# Residue replacements in an antibody Fv against an Actinopolymorpha dioxygenase family protein

The binder covers a patch of strands and loops on a 2,4'-dihydroxyacetophenone dioxygenase family protein from Actinopolymorpha. This surface mixes aromatic rings, proline and valine with acidic side chains. Structures and binding effects here are computational predictions, with no experimental measurements behind them.

Target sequence: MTERQRQPANSADSADIVFGKVTESEGVLQEIAIAAMPDDDRIWVEQEKDVWFRPLMFNTVVGQWCNLLRVTRSGVVSRHRHPAAVYGYVIKGKWHYYEHPWVAEAGHFVYEPPGEIHTLTVPEDCSEMVTFFNITGAMIYLDADGRQIGYEDVWTKIELCRAHYAKVGLGADFVEQFIR

Starting Fv: VH: EVQLVESGPALVKPTQTLTLTCSFSGFSLSASRTSISWIRQPPGKALEWLALIDLNQDSGYITYSSSLKTRLTISKDTSKSQVVLTMTNMDPVDTATYYCARDRFIEEVYAWAFDLWGRGTLVTVSS VL: QPVLTQPPSASGTPGQRVTISCSGSSSNIGFDSVSWYQQVPGTAPKLLIYGNNQRPSGVPDRFSGSKSATSASLAISGLQSEDEADYYCAARDISSSIPSVFGGGTKLTVL

A model of the two together, with the target as the first chain:
């Protein structure tokens, strides 16, 4: 049984120092270290036709989630507003936002400031994109006129996972391993 | 007070490298999303988009026409308010008027448009 | 070939209404707003219409734009001799990562 050592025995009282010792805090949550690209395709949760997410972590204390987004079609995926910052890293393929002149490609890091509206689009010469996203707060989905037509947060994403994992035979509680 | 001015040589020999400068002024980069494009027009022919560079990010995102990208380099120096286009291995078919144009996101209609054009500079490629 | 298709020429007499078409696809005109540019011979293009149907300051109200599905139209009513110019439509094409595509241009002749 491997135990964490609070202090090596070699220097318990070797120094007449005033400084306190650094120890692990009680209540530290369990870390997550997993292969982002899953071995089991059932782990991918369908958002809509040809659009999937793979959960990595749901932080219910902060209202934050991390996932991979996988799109296997070209065209417009969604128009949405981010009330809080989003961080992205492109793993495969490419995509762009109508509202910006740049294209995000594999190996690119993207910072999306709070409050922006984005129309996420996959170009026709791209058959598949996969992007890591760290999202805080919410995704507010919009129609072409800017009216809200949908809403996502960490809790709605958890419920999507529960429903999907029950349906595909992994069990509704399969999502619990990603929740912090 | 808002303007774009192209500068560069009027005559270039085949195989030489063309360098064009677009000097811009009067822009508030923090107010709207803005990029500078280079667009050319051979005599009597249609407009052809060449390249763009984003002005709103320090690193600047760059996009090139796919058919010409191996010959084009675009850069900016915001301290001099300039955008520079370089085109290698010039050929007589590259004879054209070269424009720089501002592509701006117009929030009121949620759309992009080239709302400001330079006067253009004619570049003739001839031996 | 240009991604957006325009007739290569159009003509009219003073006072007439002339329309110039611009045909595209769902990834450009079908998604994005159309802009139009007027180029008087020997001059730079200038913005004539943006956001499908909006005129910048200084553009007469006899110029109008419209869009339906994957096509756009520029209309010029009360045609005048100074309207003799080349007209270009433009839109973004979200399918190709190209930030702007132009039509092939229409040469308008005022008879």
């Amino acid at each position: 049984m491997t135990e964490r050592q609070r202090q090596p025995a070699n220097s318990a009282d070797s120094a007449d120092i005033v400084f306190g010792k650094v120890t692990e805090s009680e209540g530290v949550l369990q870390e997550i270290a997993i292969a982002a690209m899953p071995d089991d395709d059932r782990i991918w949760v369908e958002q809509e036709k040809d659009v999937w997410f793979r959960p990595l972590m749901f932080n219910t204390v902060v209202g934050q989630w991390c996932n991979l987004l996988r799109v296997t079609r070209s065209g417009v995926v969604s128009r949405h507003r981010h009330p809080a910052a989003v961080y992205g890293y492109v793993i495969k393929g490419k995509w762009h936002y109508y509202e910006h002149p740049w294209v995000a490609e594999a190996g690119h890091f993207v910072y999306e400031p709070p409050g922006e509206i984005h129309t996420l689009t996959v170009p026709e010469d791209c058959s598949e994109m996969v992007t890591f996203f760290n999202i805080t707060g919410a995704m507010i989905y919009l129609d072409a006129d800017g009216r809200q037509i949908g809403y996502e947060d960490v809790w709605t994403k958890i419920e999507l996972c529960r429903a999907h994992y029950a349906k595909v035979g992994l069990g509704a509680d399969f999502v619990e391993q990603f929740i912090r | 007070e808002v303007q774009l001015v192209e500068s560069g040589p009027a005559l270039v020999k085949p195989t030489q490298t063309l360098t064009l400068t677009c000097s811009f002024s009067g822009f508030s980069l923090s107010a709207s999303r803005t990029s500078i494009s280079w667009i050319r027009q051979p005599p009597g022919k249609a407009l052809e988009w060449l390249a763009l560079i984003d002005l709103n990010q320090d690193s600047g995102y760059i996009t090139y026409s796919s058919s010409l990208k191996t010959r084009l380099t675009i850069s900016k120096d915001t301290s001099k308010s300039q955008v520079v286009l370089t085109m290698t291995n010039m050929d007589p078919v590259d004879t054209a008027t070269y424009y720089c144009a501002r592509d701006r996101f117009i929030e009121e209609v949620y759309a992009w448009a080239f709302d400001l054009w330079g006067r253009g500079t004619l570049v003739t490629v001839s031996s | 070939q240009p991604v957006l298709t325009q007739p290569p020429s159009a003509s009219g007499t003073p006072g007439q209404r002339v329309t110039i078409s611009c045909s595209g696809s769902s990834s450009n005109i079908g998604f994005d707003s159309v802009s139009w540019y007027q180029q008087v011979p020997g001059t730079a293009p200038k913005l004539l219409i943006y956001g499908n149907n909006q005129r910048p300051s200084g553009v007469p109200d006899r110029f109008s734009g419209s869009k339906s599905a994957t096509s756009a139209s520029l209309a010029i009513s009360g045609l005048q001799s100074e309207d003799e110019a080349d007209y270009y439509c433009a839109a973004r094409d979200i399918s190709s990562s190209i930030p702007s595509v132009f039509g092939g241009g229409t040469k308008l002749t005022v008879l």

Numbering is sequential along each chain, and binder residues are marked VH or VL. At the start, VH Y110 and W112 lie against target Y98 and its neighbours, VH Y61 meets target W102 and V103, and the VL loops reach target V76, Y98, T121 and E124. Each round is compared with the parent sequence, the best design up to that point.

## Round 1: VL N52D

VL N52, in CDR-L2, has no persistent contact with the target. With aspartate in its place, predicted binding is essentially unchanged. The new residue also stays clear of the target, so its charge probably has little to act on. Elsewhere, VH F105 settles against target E99. The parent sequence stays.

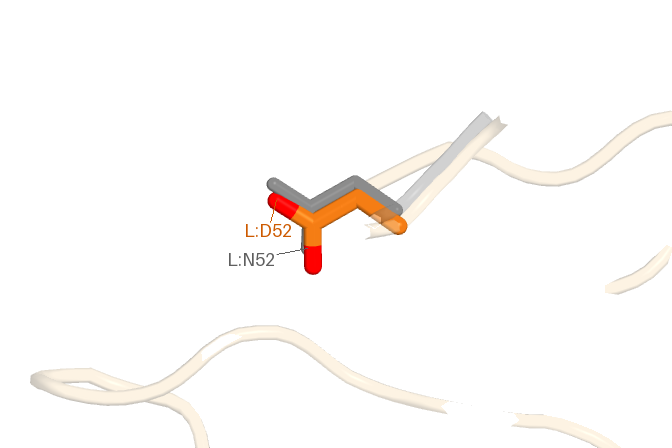
VL N52D, with the old side chain gray and the new one orange; target residues, blue in close-ups, are too distant to be drawn here. These views use one predicted model apiece and draw its polar contacts as dashes; the text follows the consensus of the predictions, so the two can differ.

## Round 2: VH F105V + VH A111S

Both replacements fall in CDR-H3, where VH F105 grazes target Y98 and E99, and VH A111 grazes Y98. Predicted affinity is lower, and the pair is dropped. The variant cannot be placed reliably on the target, so its contacts are unknown. Losing a ring or adding a hydroxyl might disturb the loop, but the effects cannot be separated.

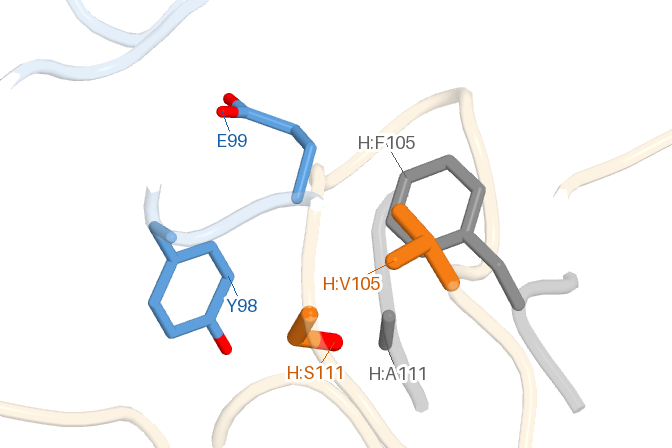
VH F105V + VH A111S beside target Y98 and E99.

## Round 3: VH S32R

Arginine replaces a CDR-H1 serine that makes no lasting target contact. Predicted binding is improved. VH R32 forms a salt bridge with target E116, and VH F105 comes to rest on target E99. The likely reason is that a long, positive side chain reaches a carboxylate that serine cannot. The replacement joins the parent sequence.

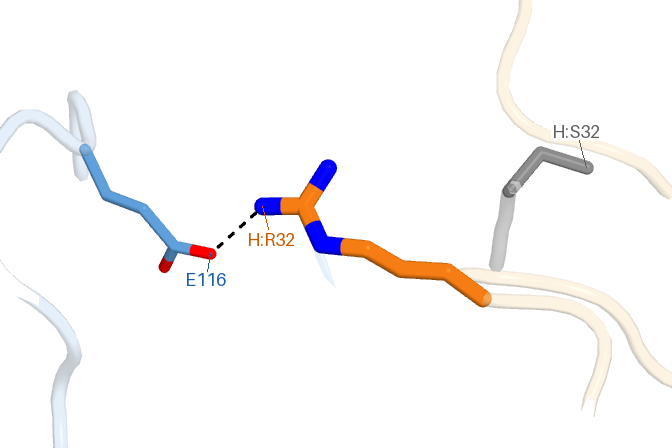
VH S32R with target E116, the old binder laid onto the new pose.

## Round 4: VL S100R

VL S100, in CDR-L3, does not engage the target consistently and becomes arginine. Predicted affinity is much higher, and this variant becomes the parent sequence.

VL R100 only brushes target P101, which does not explain so large a gain. Elsewhere, VL S27 gains a hydrogen bond to target E124, VL R92 bonds to target H96, and VL F31 meets target T121, while VL S95 loses its hold on E124. The arginine may act indirectly by repositioning the VL loops, or its charge may suit the acidic surface.

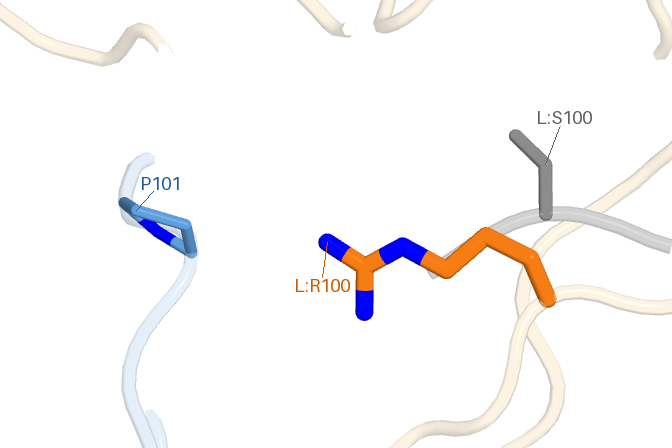
VL S100R near target P101.

## Round 5: VH Y110L

Leucine replaces VH Y110, a CDR-H3 residue that lies against target R79, Y98 and E99 and hydrogen-bonds to E99. Predicted binding is sharply reduced, and no dependable bound arrangement emerges. Leucine has neither the flat ring nor the hydroxyl, and either loss could matter on this partly charged patch. The tyrosine stays.

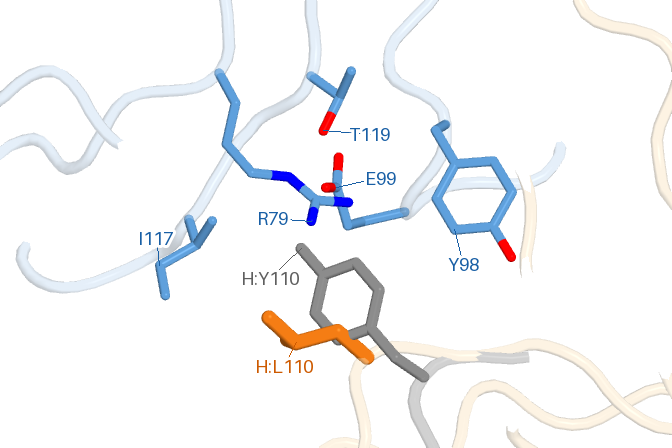
VH Y110L among target R79, Y98, E99, I117 and T119.

## Round 6: VL D32A

VL D32, in CDR-L1, rests against target Y98 and hydrogen-bonds to it. Shortening it to alanine is expected to hurt binding. VL A32 still touches Y98 but cannot form the side-chain bond, a likely source of the penalty. The hydrogen bonds from VL S27 to target E124 and from VL R92 to target H96 also disappear. The replacement is discarded.

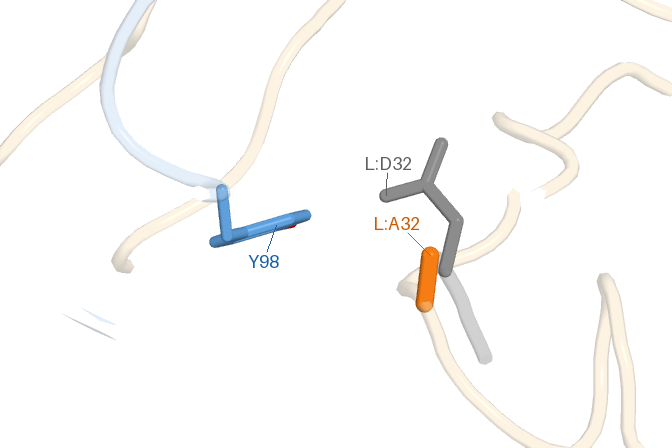
VL D32A next to target Y98.

## Round 7: VL D32V

The same aspartate, the hydrogen-bond partner of target Y98, now becomes valine. Predicted affinity is lower than for the parent sequence, which stays. VL V32 contacts Y98 without bonding to it, and VL F31 shifts from target Y98 and T121 to T119. Since alanine and valine both preserve contact, the position seems to need a hydrogen-bond acceptor more than nonpolar bulk.

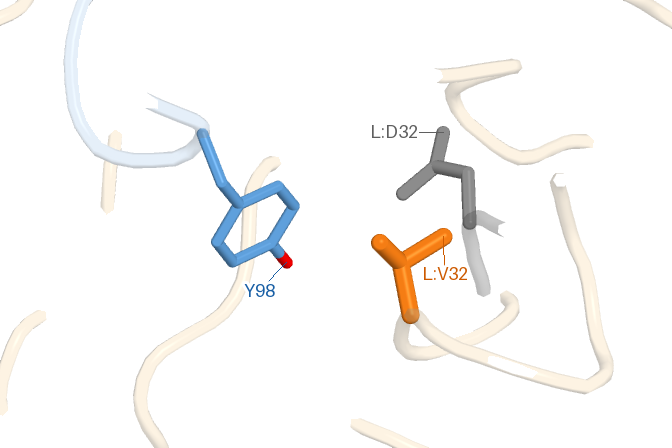
VL D32V next to target Y98.

## Round 8: VL S97G

Glycine replaces VL S97, which hydrogen-bonds to target K94 from CDR-L3. Predicted binding is about the same. VL G97 only skims target K94, P123 and D125, while VL I98 gains contact with target P101. The lost bond may be worth little where water can replace it, or the new packing may compensate. Serine is retained.

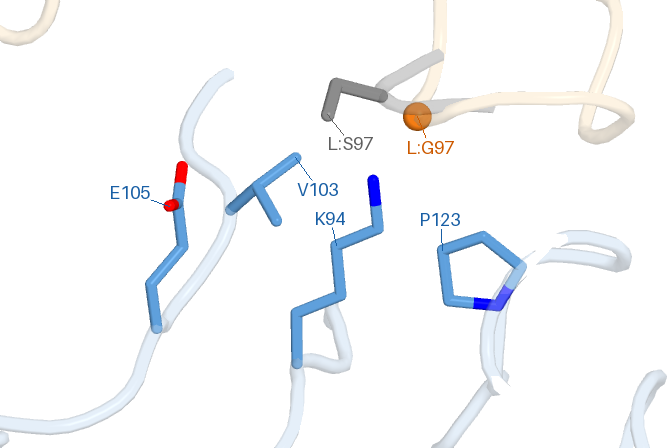
VL S97G with target K94, V103, E105 and P123.

## Round 9: VH Y61I

VH Y61, in CDR-H2, lies across target P101, W102 and V103. Isoleucine here leaves predicted affinity roughly level. VH I61 contacts target W102 and H108, and VH S35 takes over from VH D54 against target P101. This patch appears to accept aliphatic packing as readily as a ring. The parent sequence keeps its tyrosine.

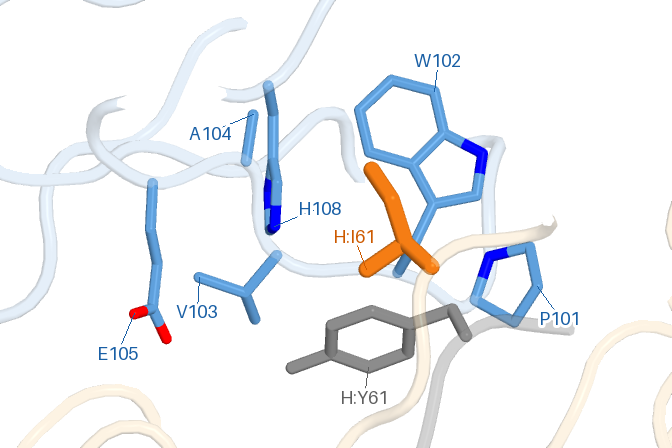
VH Y61I with target P101, W102, V103, A104, E105 and H108.

## Round 10: VL F31Y + VL S33A

In CDR-L1, VL F31 sits against target V76, Y98 and T121, while VL S33 just reaches Y98. Together the replacements improve predicted binding, and both enter the parent sequence.

VL Y31 preserves the ring contacts and adds a hydrogen bond to target T121, whereas VL A33 remains at the fringe of target Y98. The added bond is a plausible explanation, although neither replacement is tested alone.

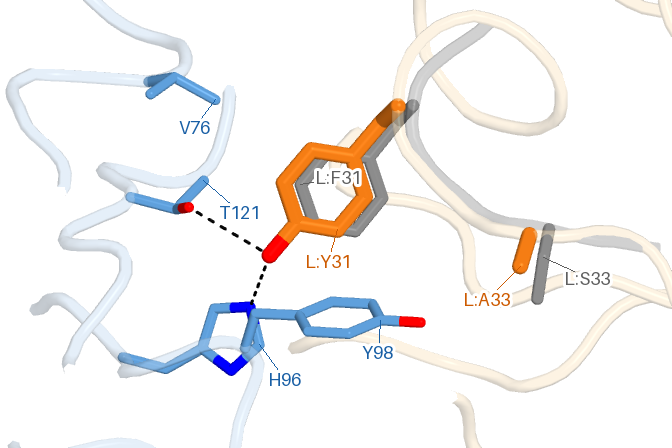
VL F31Y + VL S33A with target V76, H96, Y98 and T121.

## Round 11: VL S27D + VL Y31E

Acidic residues replace VL S27, which hydrogen-bonds to target E124, and VL Y31, which covers target V76, Y98 and T121. Predicted affinity is far lower. VL D27 puts a negative charge beside that of E124, and VL E31 makes only glancing contact where the ring lay. Backbone hydrogen bonds from VL I94 and S95 to target E124 and D125 are also lost. Repulsion and lost packing could both contribute, and neither replacement is kept.

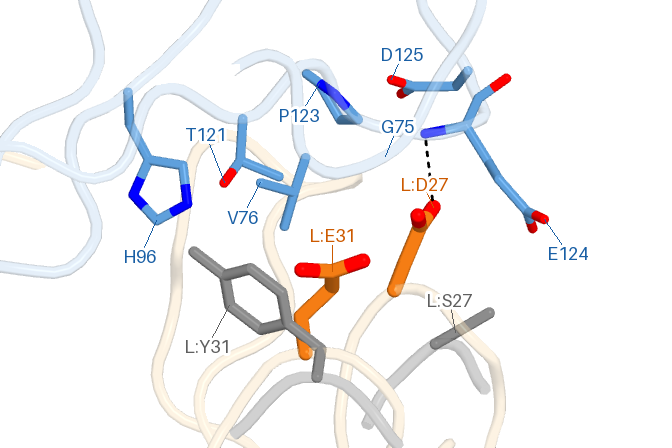
VL S27D + VL Y31E with target G75, V76, H96, T121, P123, E124 and D125.

## Round 12: VH F105L

In the parent sequence, VH F105 now leans on target Y98 and E99. Leucine at this position reduces predicted binding. VH L105 reaches only E99, and VH Y110 loses its packing against target R79 and Y98. The phenyl ring probably both covers Y98 and supports the nearby VH tyrosine, a reading compatible with round 2. Phenylalanine stays.

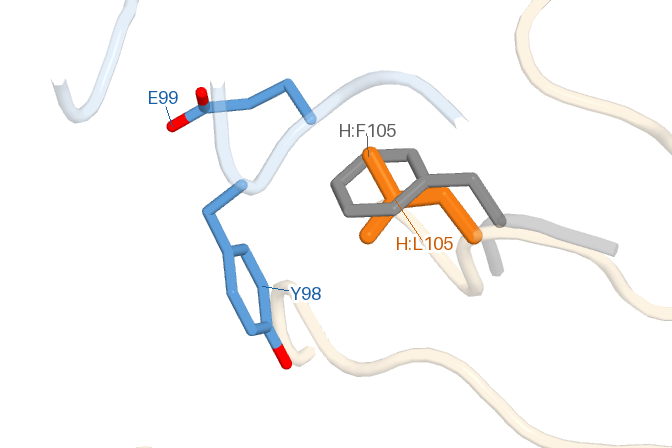
VH F105L beside target Y98 and E99.

## Round 13: VL S96H

Histidine replaces VL S96, a CDR-L3 residue in faint contact with target K94, P123 and D125. Predicted binding is effectively unchanged. VL H96 rests on target D125, while VL R92 gains contact with target Y98 and loses a hydrogen bond to the backbone of target H100. These small shifts may offset each other, and the parent sequence stands.

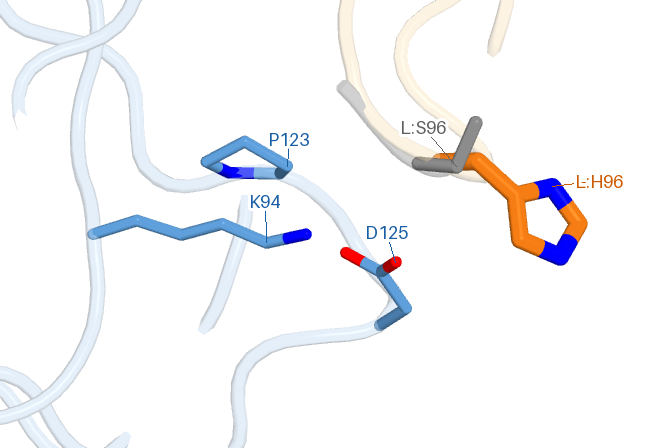
VL S96H with target K94, P123 and D125.

## Round 14: VH A111W + VL S96R

Large side chains replace VH A111, which grazes target Y98, and VL S96, at the edge of target K94, P123 and D125. The pair is expected to hurt binding severely and is not carried forward.

VH W111 presses on target Y98, while VL R96 only brushes target P123 and D125. VH Y110 loses contact with Y98, and VL S27 and Y31 lose their hydrogen bonds to target E124 and T121. Tryptophan may crowd an already occupied site, but a contribution from arginine cannot be excluded.

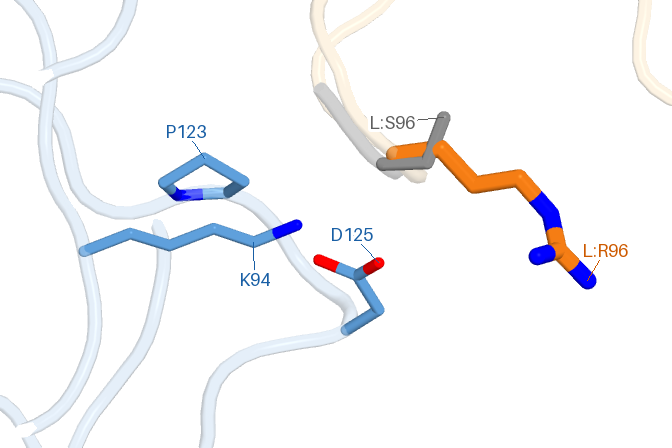
VL S96R with target K94, P123 and D125.

## Round 15: VL Y31V

Valine replaces VL Y31, which spans target V76, Y98 and T121 and hydrogen-bonds to T121. Predicted affinity is much lower. VL V31 retains contact only with V76, apparently being too short to bridge the patch as phenylalanine and tyrosine do. The parent sequence is kept.

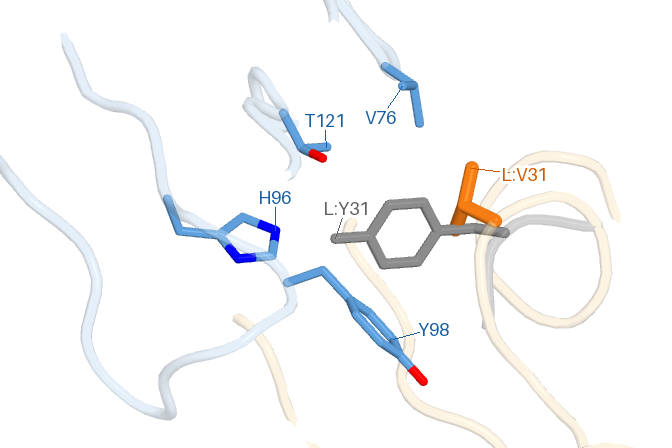
VL Y31V with target V76, H96, Y98 and T121.

## Final design: VH S32R + VL F31Y + VL S33A + VL S100R

The best design is the one reached in round 10. Its predicted binding is greatly improved over the start, and its interface is modelled with moderate confidence.

Final Fv: VH: EVQLVESGPALVKPTQTLTLTCSFSGFSLSARRTSISWIRQPPGKALEWLALIDLNQDSGYITYSSSLKTRLTISKDTSKSQVVLTMTNMDPVDTATYYCARDRFIEEVYAWAFDLWGRGTLVTVSS VL: QPVLTQPPSASGTPGQRVTISCSGSSSNIGYDAVSWYQQVPGTAPKLLIYGNNQRPSGVPDRFSGSKSATSASLAISGLQSEDEADYYCAARDISSSIPRVFGGGTKLTVL

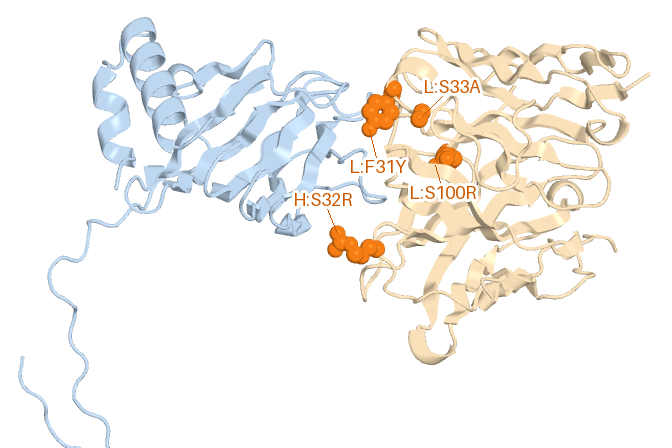
The final complex, with the target pale blue, the binder pale orange and side chains that differ from the start as orange spheres.

## What this target wants from a binder

The predictions favor aromatic side chains around target Y98 and E99. Predicted binding is reduced when an aliphatic residue replaces VH F105, and sharply so for VH Y110 or VL Y31. VH W112 also lies along this stretch, although it is never varied. At VL 32, a hydrogen-bonding aspartate is favored over alanine or valine.

Around that core, the predictions favor arginine at VH 32, within reach of target E116, and at VL 100, where the reason is less clear. VH 61, VL 96 and VL 97 tolerate the single replacements tried without a predicted gain.

The changes to avoid are removing the core rings and giving up the VL D32 hydrogen bond to target Y98. On the weaker evidence of paired replacements, the predictions also disfavor negative charge beside target E124 and added bulk at VH 111.